# An antibody Fv against a Rhodococcus MarR-family regulator

The surface this Fv covers on its target, a MarR-family transcriptional regulator from Rhodococcus, runs from the end of a helix across a pair of strands and into the loop between them. It is highly charged. VH lies over acidic side chains and a hydrophobic spot on one strand, while VL faces mostly arginines, several of them clustered in the loop.

Target sequence: MTDSEAAHVWREMRALMLEKHDTRRAVAEATGMSFLRAKLLTKLLAADRTVTELADILASDAPYVSLNIRELEKRELVIRTEDPDDRRRRIIGLTDAGRRLAEKARAIADAPPPDFTTVSAHDLAQLRRILQLP

Starting Fv: VH: QVQLVQSGAEVKKPGASVKVSCKASGYTFTDFDMHWVRQAPGQGLEWMGRINRKDGSTKYAPRLQDRVTMTRDTSTSTVYMELSSLRSEDTAVYYCARSLSISLDYWGQGTTVTVSS VL: DVVMTQSPLSLPVTLGQPASISCKSSQSLVDSDGLNFLNWFQQRPGQSPRRLIYEASERTSGVPDRFSGSGSGTDFTLKISRVEAEDVGVYYCMQQFEFPWTFGQGTRLEIK

This is the structural model for those sequences.
């Protein structure tokens, strides 16, 4: 059985993201926490969110997210507040320290591999078109 | 290194008003809610109200809602509590306390307000 | 308003012996995430209150491990495994589930 050219390209794209330029370790090292926990912080940059919303965003379960939020609270990186419209709900938001750390994590995660930085604007535009990227 | 330092003791007559200040340091003032709790001599603790960290909006205990006003000055990291139409039963120690999430983790030293004729 | 009821209100204890304080709420303090919004505070004579326990069972940093909290829903307990002289004071439970936040009446712990 021979690999198709499409399967080969797909396999190499996966290797690039998951093996050759895996930013998850760098995020964990820079933030002093697990990647999932750092990712929770980054999801709060755009909006305050409930534990349920965070679980949905991360495709994770609410009890596991809640445990990680408790650890972030202990580090004073997030705060729970009352939901003015629903007394049984709590909204998770960033502290100033939490925002700074989330921005640091996002900057690391968004840094492209060196090979991307040498790609021409024309070729980047073609890649966006081919992969139907926004 | 979190500190909440309150203004000094006050003696007032019935019908007057009192304004107590609470200056915060050692943390980012607008990251945490601020609460006021009072304690009459020999009595328990009574929650009076809260100022929200983000927009400065207030929620007051229903018993005090008509007489209490809480404000803040973010440029000086200071919270104020004003209680009007004072009565002898308002004689108490008044505490500010910051809220980590929904838990009062740091408290000021207290301000004694005495209301007497 | 949520009513918080403590018992006993006065608790004389012999040094080195255990102490137990009960706190009951008029409604459940469990939120949609399964957390109990019940705190315990200690007030030593002449001092501001100090948080001992948050979320019913989590000990505040620096609080000795002879203090423990337990319970869920409406029934909560603070225990001191071996009372020391510095434990004299008044202990309060407080619910932070809904406004207005409310305290128990307080339990005065004394050495007999």
């Amino acid at each position: 059985m021979t690999d198709s050219e499409a399967a080969h390209v797909w396999r190499e794209m996966r290797a690039l993201m998951l093996e050759k330029h895996d930013t998850r370790r760098a995020v964990a090292e820079a933030t002093g926490m697990s990647f999932l926990r750092a990712k929770l912080l980054t999801k709060l940059l755009a909006a305050d969110r409930t534990v349920t919303e965070l679980a949905d965003i991360l495709a994770s379960d609410a009890p596991y997210v809640s445990l990680n939020i408790r650890e972030l609270e202990k580090r004073e990186l997030v705060i729970r507040t009352e939901d003015p419209d629903d007394r049984r709900r709590r909204i998770i938001g960033l502290t100033d320290a939490g925002r700074r750390l989330a921005e640091k994590a996002r900057a690391i995660a968004d840094a492209p591999p060196p090979d991307f930085t040498t790609v021409s604007a024309h070729d980047l535009a073609q890649l966006r078109r081919i992969l139907q990227l926004p | 290194q979190v500190q909440l330092v309150q203004s000094g003791a006050e003696v007032k007559k019935p019908g007057a008003s009192v304004k107590v200040s609470c200056k915060a340091s050692g943390y980012t003032f607008t990251d945490f809610d601020m609460h006021w709790v009072r304690q009459a001599p020999g009595q328990g603790l009574e929650w009076m109200g809260r100022i929200n960290r983000k927009d400065g909006s207030t929620k007051y205990a229903p018993r005090l809602q008509d007489r209490v006003t809480m404000t803040r000055d973010t440029s000086t990291s200071t919270v104020y509590m004003e209680l009007s139409s004072l009565r002898s039963e308002d004689t108490a120690v008044y505490y500010c306390a910051r809220s980590l999430s929904i838990s009062l983790d740091y408290w000021g030293q207290g301000t004694t307000v005495t209301v007497s004729s | 308003d949520v009513v918080m009821t403590q018992s006993p209100l006065s608790l004389p204890v012999t040094l080195g012996q255990p102490a137990s304080i009960s706190c009951k709420s008029s409604q459940s303090l469990v939120d949609s995430d399964g957390l109990n919004f019940l705190n315990w505070f200690q007030q030593r004579p002449g001092q501001s209150p100090r948080r001992l326990i948050y979320e019913a069972s989590e000990r505040t940093s620096g609080v000795p491990d002879r203090f423990s909290g337990s319970g869920s829903g409406t029934d909560f307990t603070l225990k001191i495994s071996r009372v020391e002289a510095e434990d004299v004071g008044v202990y309060y439970c407080m619910q932070q589930f809904e406004f207005p936040w409310t305290f128990g009446q307080g339990t005065r712990l004394e050495i007999k």

Every structure and binding effect described here is a computed prediction, not a measurement. Numbering is sequential along each chain and follows no antibody scheme. Binder residues carry a VH or VL label, and unlabelled residues belong to the target. Each mutant is built on and compared with the current lead, initially the starting Fv.

## 1. VH Leu100→His

VH Leu100→His, in CDR-H3, is predicted to improve binding. The leucine only grazes Glu73 and Glu76, where the target's helix gives way to a loop. The histidine packs against both and hydrogen-bonds to the Glu73 backbone. A polar ring probably suits this acidic corner better than an aliphatic side chain does. The mutant becomes the current lead.

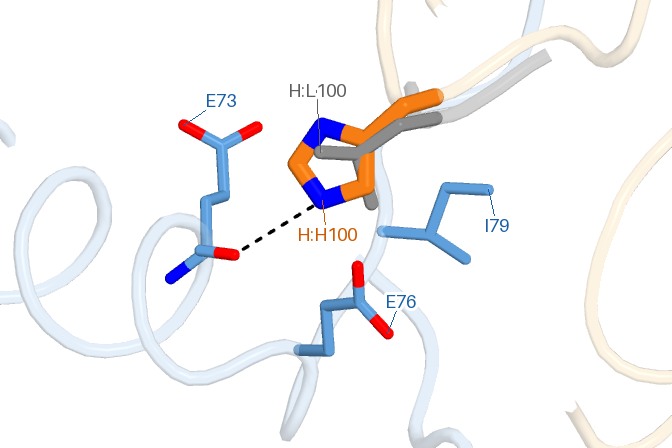
VH Leu100→His beside Glu73, Glu76 and Ile79, with the old side chain in gray, the new one in orange and target residues in blue. Dashes in these pictures mark polar contacts in a single prediction; the text counts only contacts that most of the models share.

## 2. VH Arg53→Tyr/Ile102→Arg

The pair VH Arg53→Tyr/Ile102→Arg gives a predicted loss. In CDR-H2, the tyrosine keeps the old arginine's packing against Ile79 and adds Thr81. In CDR-H3, VH Ile102 lies against Arg80 and Arg90, whereas its replacement loses Arg90 and brings a positive charge close to Arg80. VH Phe32 also comes away from Glu76. Charge repulsion is a plausible cause, although the two mutations cannot be separated here. Neither is kept.

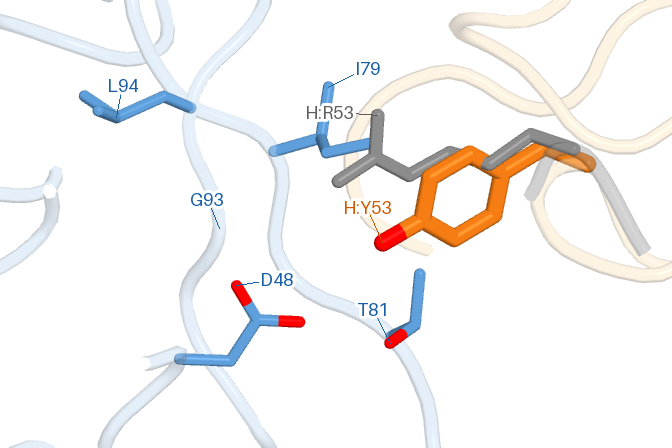
VH Arg53→Tyr with Asp48, Ile79, Thr81, Gly93 and Leu94.

## 3. VH Arg53→Leu/Ser101→Asn

With VH Arg53→Leu/Ser101→Asn, the Fv is predicted to bind far worse. In the current lead, VH Arg53 rests on Ile79, and VH Ser101 in CDR-H3 hydrogen-bonds to Glu73 and the Arg80 backbone. The mutant cannot be placed reliably on the target, so there are no new contacts to read. Asparagine may be too large for the serine's niche, but either mutation could be responsible. The current lead stands.

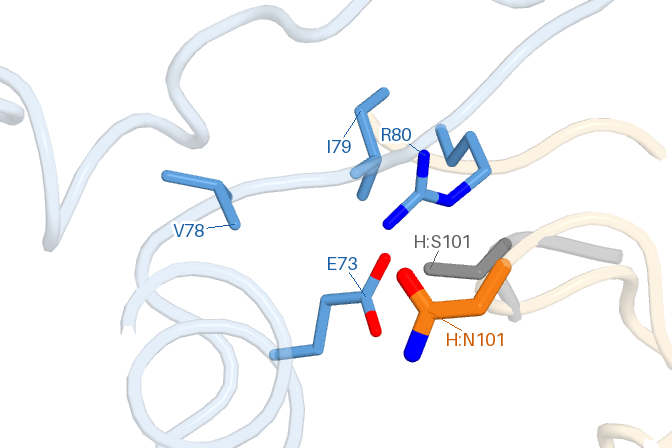
VH Ser101→Asn with Glu73, Val78, Ile79 and Arg80.

## 4. VL Phe97→Tyr

VL Phe97→Tyr leaves predicted binding about the same. The CDR-L3 phenylalanine makes only glancing contact with Arg87, Arg88 and Arg90 in the current lead. Tyrosine settles against Arg88, and its backbone hydrogen-bonds to Arg90. These closer contacts bring no evident benefit, and the mutation is not carried forward.

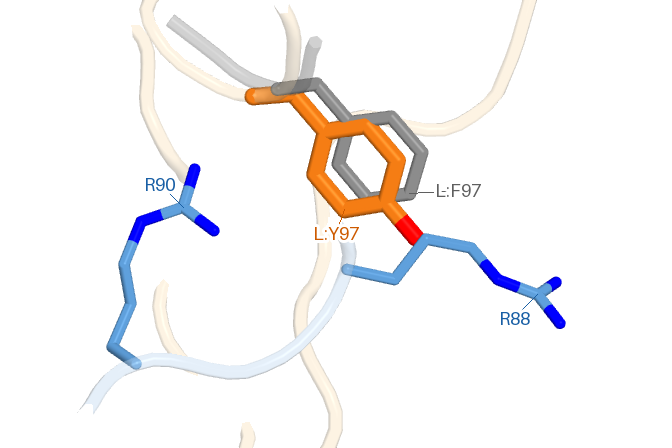
VL Phe97→Tyr next to Arg88 and Arg90.

## 5. VL Glu58→Asp

Shortening a CDR-L2 acid by VL Glu58→Asp makes essentially no difference to predicted binding. Either side chain forms a salt bridge with Arg70, and the mutant adds a main-chain hydrogen bond between VL Ser32 and Arg88. The long, flexible Arg70 can presumably meet a carboxylate at either distance. The current lead keeps its glutamate.

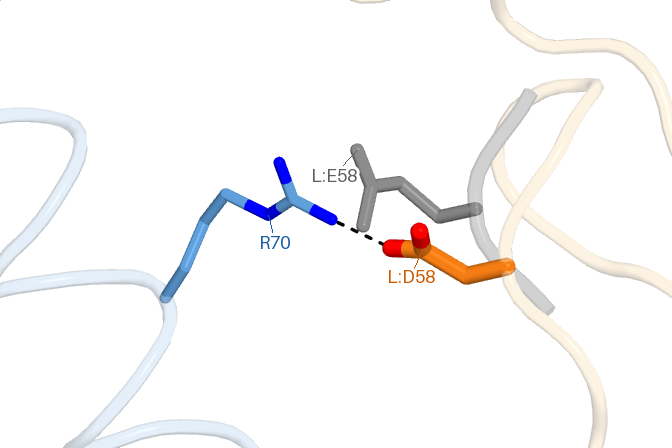
VL Glu58→Asp facing Arg70.

## 6. VH Asp31→Leu

VH Asp31→Leu, in CDR-H1, produces a large predicted loss. The aspartate sits against Thr95 and Asp96 and hydrogen-bonds to the Asp96 backbone, at the start of a helix. No dependable model of the mutant complex emerges. Exposed backbone amides at the start of a helix make good partners for a carboxylate, so leucine probably removes a polar anchor. The mutation is dropped.

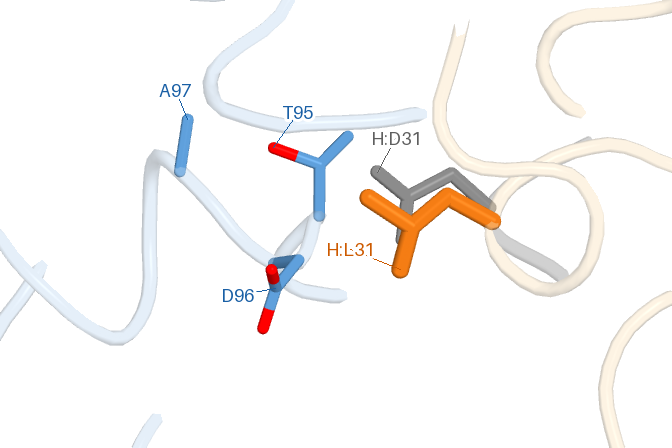
VH Asp31→Leu, laid onto the current lead's pose, with Thr95, Asp96 and Ala97.

## 7. VH Arg98→Gln

At the base of CDR-H3, VH Arg98→Gln is predicted to impair binding. The arginine forms a salt bridge with Glu76, while the shorter, neutral glutamine finds no lasting partner. VH His100 trades its hydrogen bond to the Glu73 backbone for one to Glu76, VH Phe32 leaves Glu76, and VH Ser101 releases the Arg80 backbone. The salt bridge may therefore help hold its neighbours in register as well. The arginine stays.

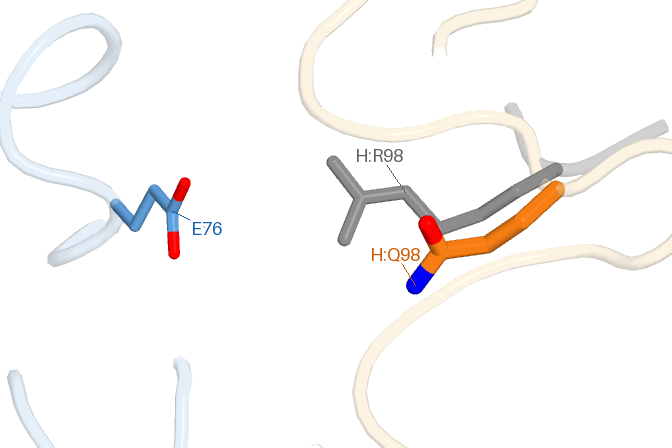
VH Arg98→Gln beside Glu76.

## 8. VL Phe37→Gln/Phe97→Ile

Replacing two aromatic rings, VL Phe37→Gln/Phe97→Ile, brings a predicted gain. VL Phe37 in CDR-L1 packs against Arg90, which the glutamine only brushes. In CDR-L3, the isoleucine turns the phenylalanine's marginal contacts into packing against Arg88 and a hydrogen bond from its own backbone to Arg90. CDR-L1 also gains hydrogen bonds to Arg88, through VL Gln27 and the backbones of VL Ser28 and VL Val30.

VL Tyr97 makes the same local contacts as the isoleucine without a predicted gain, so the difference may lie in how CDR-L1 closes around Arg88 once the rings are gone. Neither mutation can be credited alone, and both pass into the current lead.

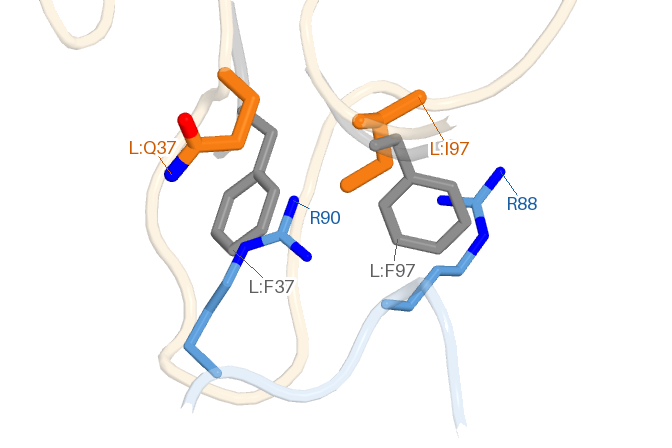
VL Phe37→Gln/Phe97→Ile with Arg88 and Arg90.

## 9. VH Arg53→Met

The VH Arg53→Met mutant is predicted to bind worse. In the current lead, the arginine lies along Ile79 and also hydrogen-bonds to the Leu94 backbone. Methionine holds no stable contact with the target, and the neighbouring salt bridge from VH Lys54 to Asp48 disappears. Although Ile79 is hydrophobic, a hydrophobic partner alone seems insufficient, and arginine's reach and polar tip may help seat CDR-H2. The current lead is unchanged.

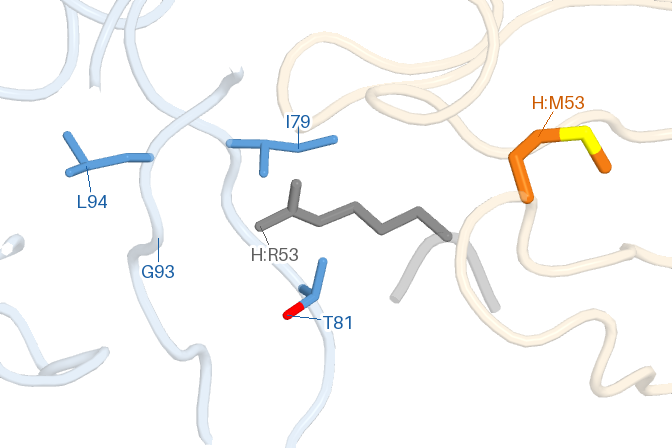
VH Arg53→Met with Ile79, Thr81, Gly93 and Leu94.

## 10. VL Glu98→Tyr/Phe99→Leu

In CDR-L3, VL Glu98→Tyr/Phe99→Leu results in a predicted loss. The glutamate lies against Arg87, but the tyrosine packs against Arg88 instead, and the leucine scarcely reaches Glu82, the phenylalanine's partner. The VL Gln27 hydrogen bond to Arg88 goes, as does the packing of VH Ser101 against Arg80.

Some changes look favorable: VL Glu55 pairs with Arg80, VL Glu58 pairs with Lys74, and VH Asp33 is no longer close to the like-charged Glu82. They apparently fail to offset the disturbance around CDR-L3, which cannot be assigned to either mutation alone. Both are set aside.

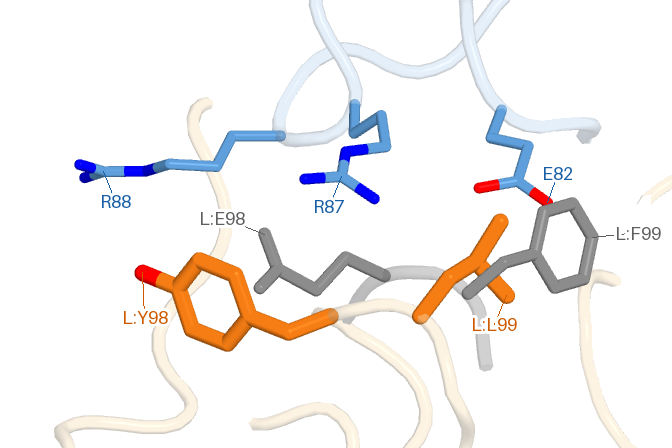
VL Glu98→Tyr/Phe99→Leu with Glu82, Arg87 and Arg88.

## 11. VH Arg50→Lys

VH Arg50→Lys is predicted to be roughly neutral for binding. Lysine preserves the salt bridge from this CDR-H2 position to Glu82, which suggests that either basic side chain will serve. VH Arg53 loses its hydrogen bond to the Leu94 backbone at no apparent cost. The current lead retains VH Arg50.

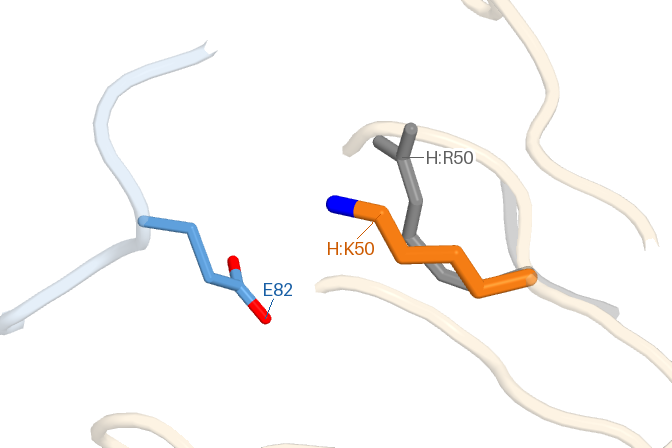
VH Arg50→Lys facing Glu82.

## 12. VL Asp31→Pro

For VL Asp31→Pro, in CDR-L1, the outcome is a predicted loss. The aspartate packs against Arg90 and forms a salt bridge with it. Proline touches both Arg88 and Arg90 but offers no charge. Elsewhere, VL Gln37 packs more closely against Arg90 and VL Glu55 gains a salt bridge to Arg80. These additions seem a poor exchange for the ion pair with Arg90, and proline may also constrain the loop. The aspartate is kept.

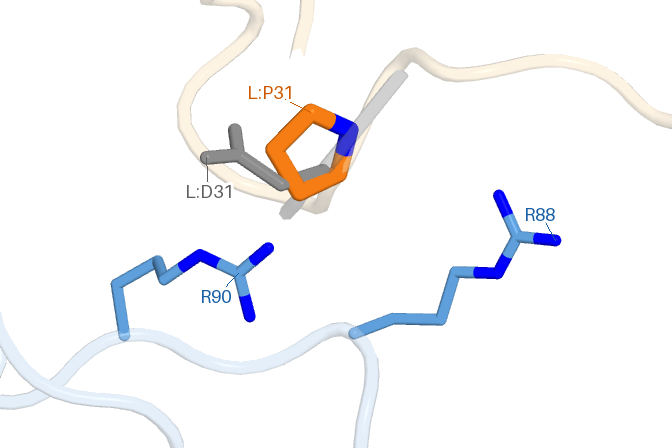
VL Asp31→Pro next to Arg88 and Arg90.

## 13. VH Asp31→His/Arg53→Ser

Together, VH Asp31→His/Arg53→Ser are predicted to impair binding severely. They replace the aspartate that engages Thr95 and Asp96 and the arginine that spans Ile79 and the Leu94 backbone. The mutant's position on the target is too uncertain to assign contacts. The result agrees with the predicted losses for single mutations at each site, though the share due to each is unknown. The current lead remains in place.

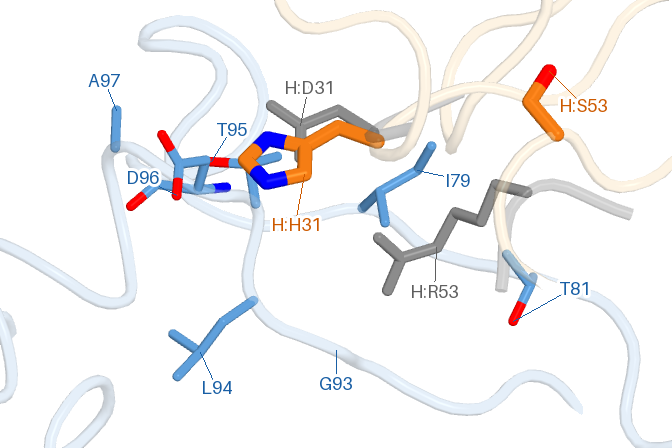
VH Asp31→His/Arg53→Ser, laid onto the current lead's pose, with target residues including Ile79, Leu94, Thr95 and Asp96.

## 14. VH Ser99→Asp/VL Tyr54→Ile

An Fv carrying VH Ser99→Asp/VL Tyr54→Ile is predicted to bind better. Both sites make little contact. In CDR-H3, serine and aspartate alike just skim Ile79, and in the VL framework the tyrosine's faint contact with Lys74 gives way to the isoleucine's faint contact with Arg70. VL Gln37 now packs against Arg90, while the hydrogen bonds from VH Arg53 to the Leu94 backbone and from VH Ser101 to Glu73 are lost. The contacts do not explain the result. Both mutations join the current lead.

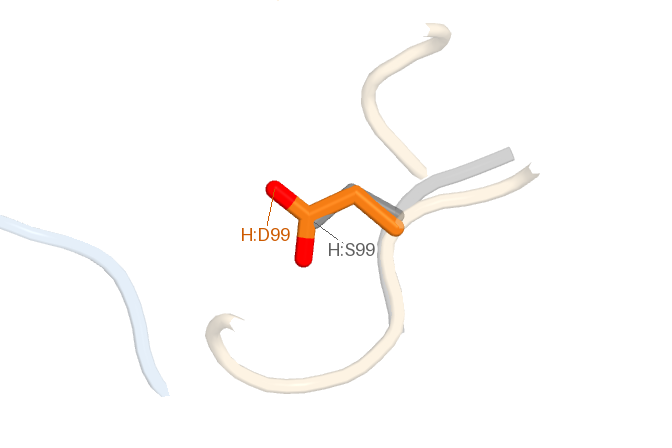
VH Ser99→Asp, with no target residue near enough to be drawn.

## 15. VH Arg98→Thr/VL Leu29→Phe

VH Arg98→Thr/VL Leu29→Phe leads to a large predicted loss. Before mutation, VH Arg98 forms its salt bridge with Glu76, and VL Leu29 in CDR-L1 lightly touches Arg88. Afterwards there is no trustworthy arrangement of the complex. Losing the salt bridge probably contributes, as with glutamine at this position, but the bulkier phenylalanine could also distort CDR-L1. Neither is adopted.

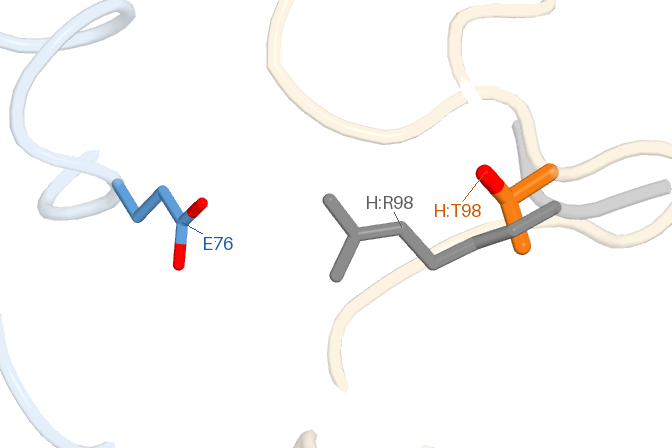
VH Arg98→Thr beside Glu76.

## The final design and what the target favors

The best design of the series is mutant 14, which differs from the start by VH Ser99→Asp/Leu100→His and VL Phe37→Gln/Tyr54→Ile/Phe97→Ile. It is predicted to bind far better than the starting Fv, with moderate confidence in the modelled interface.

Final Fv: VH: QVQLVQSGAEVKKPGASVKVSCKASGYTFTDFDMHWVRQAPGQGLEWMGRINRKDGSTKYAPRLQDRVTMTRDTSTSTVYMELSSLRSEDTAVYYCARDHSISLDYWGQGTTVTVSS VL: DVVMTQSPLSLPVTLGQPASISCKSSQSLVDSDGLNQLNWFQQRPGQSPRRLIIEASERTSGVPDRFSGSGSGTDFTLKISRVEAEDVGVYYCMQQIEFPWTFGQGTRLEIK

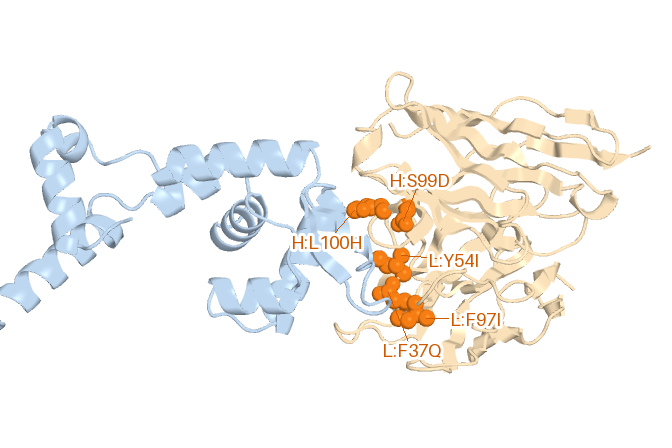
The whole final complex, with the target in pale blue, the binder in pale orange and the side chains that differ from the start as orange spheres.

On the VH side, the predictions favor well-placed polar groups. The best-supported are VH Asp31 against the Asp96 backbone, VH Arg98 paired with Glu76, VH His100 at the Glu73 backbone, and the long VH Arg53 across Ile79. A small VH Ser101 and an uncharged VH Ile102 also appear to suit the strand around Arg80, though that evidence comes from double mutants.

On the VL side, they favor acids and hydrogen-bond acceptors around the target's arginines. VL Asp31 pairs with Arg90, CDR-L1 wraps Arg88 largely through its backbone, and VL Glu98 meets Arg87 while VL Phe99 covers Glu82. VL Gln37 with VL Ile97 is favored as a pair, as is VH Asp99 with VL Ile54. Some salt bridges tolerate a conservative swap, with arginine or lysine serving at VH position 50 and glutamate or aspartate at VL position 58.

The predictions argue against removing the charged anchors, against replacing VH Arg53 with a simply hydrophobic side chain and, more tentatively, against placing a positive charge beside Arg80.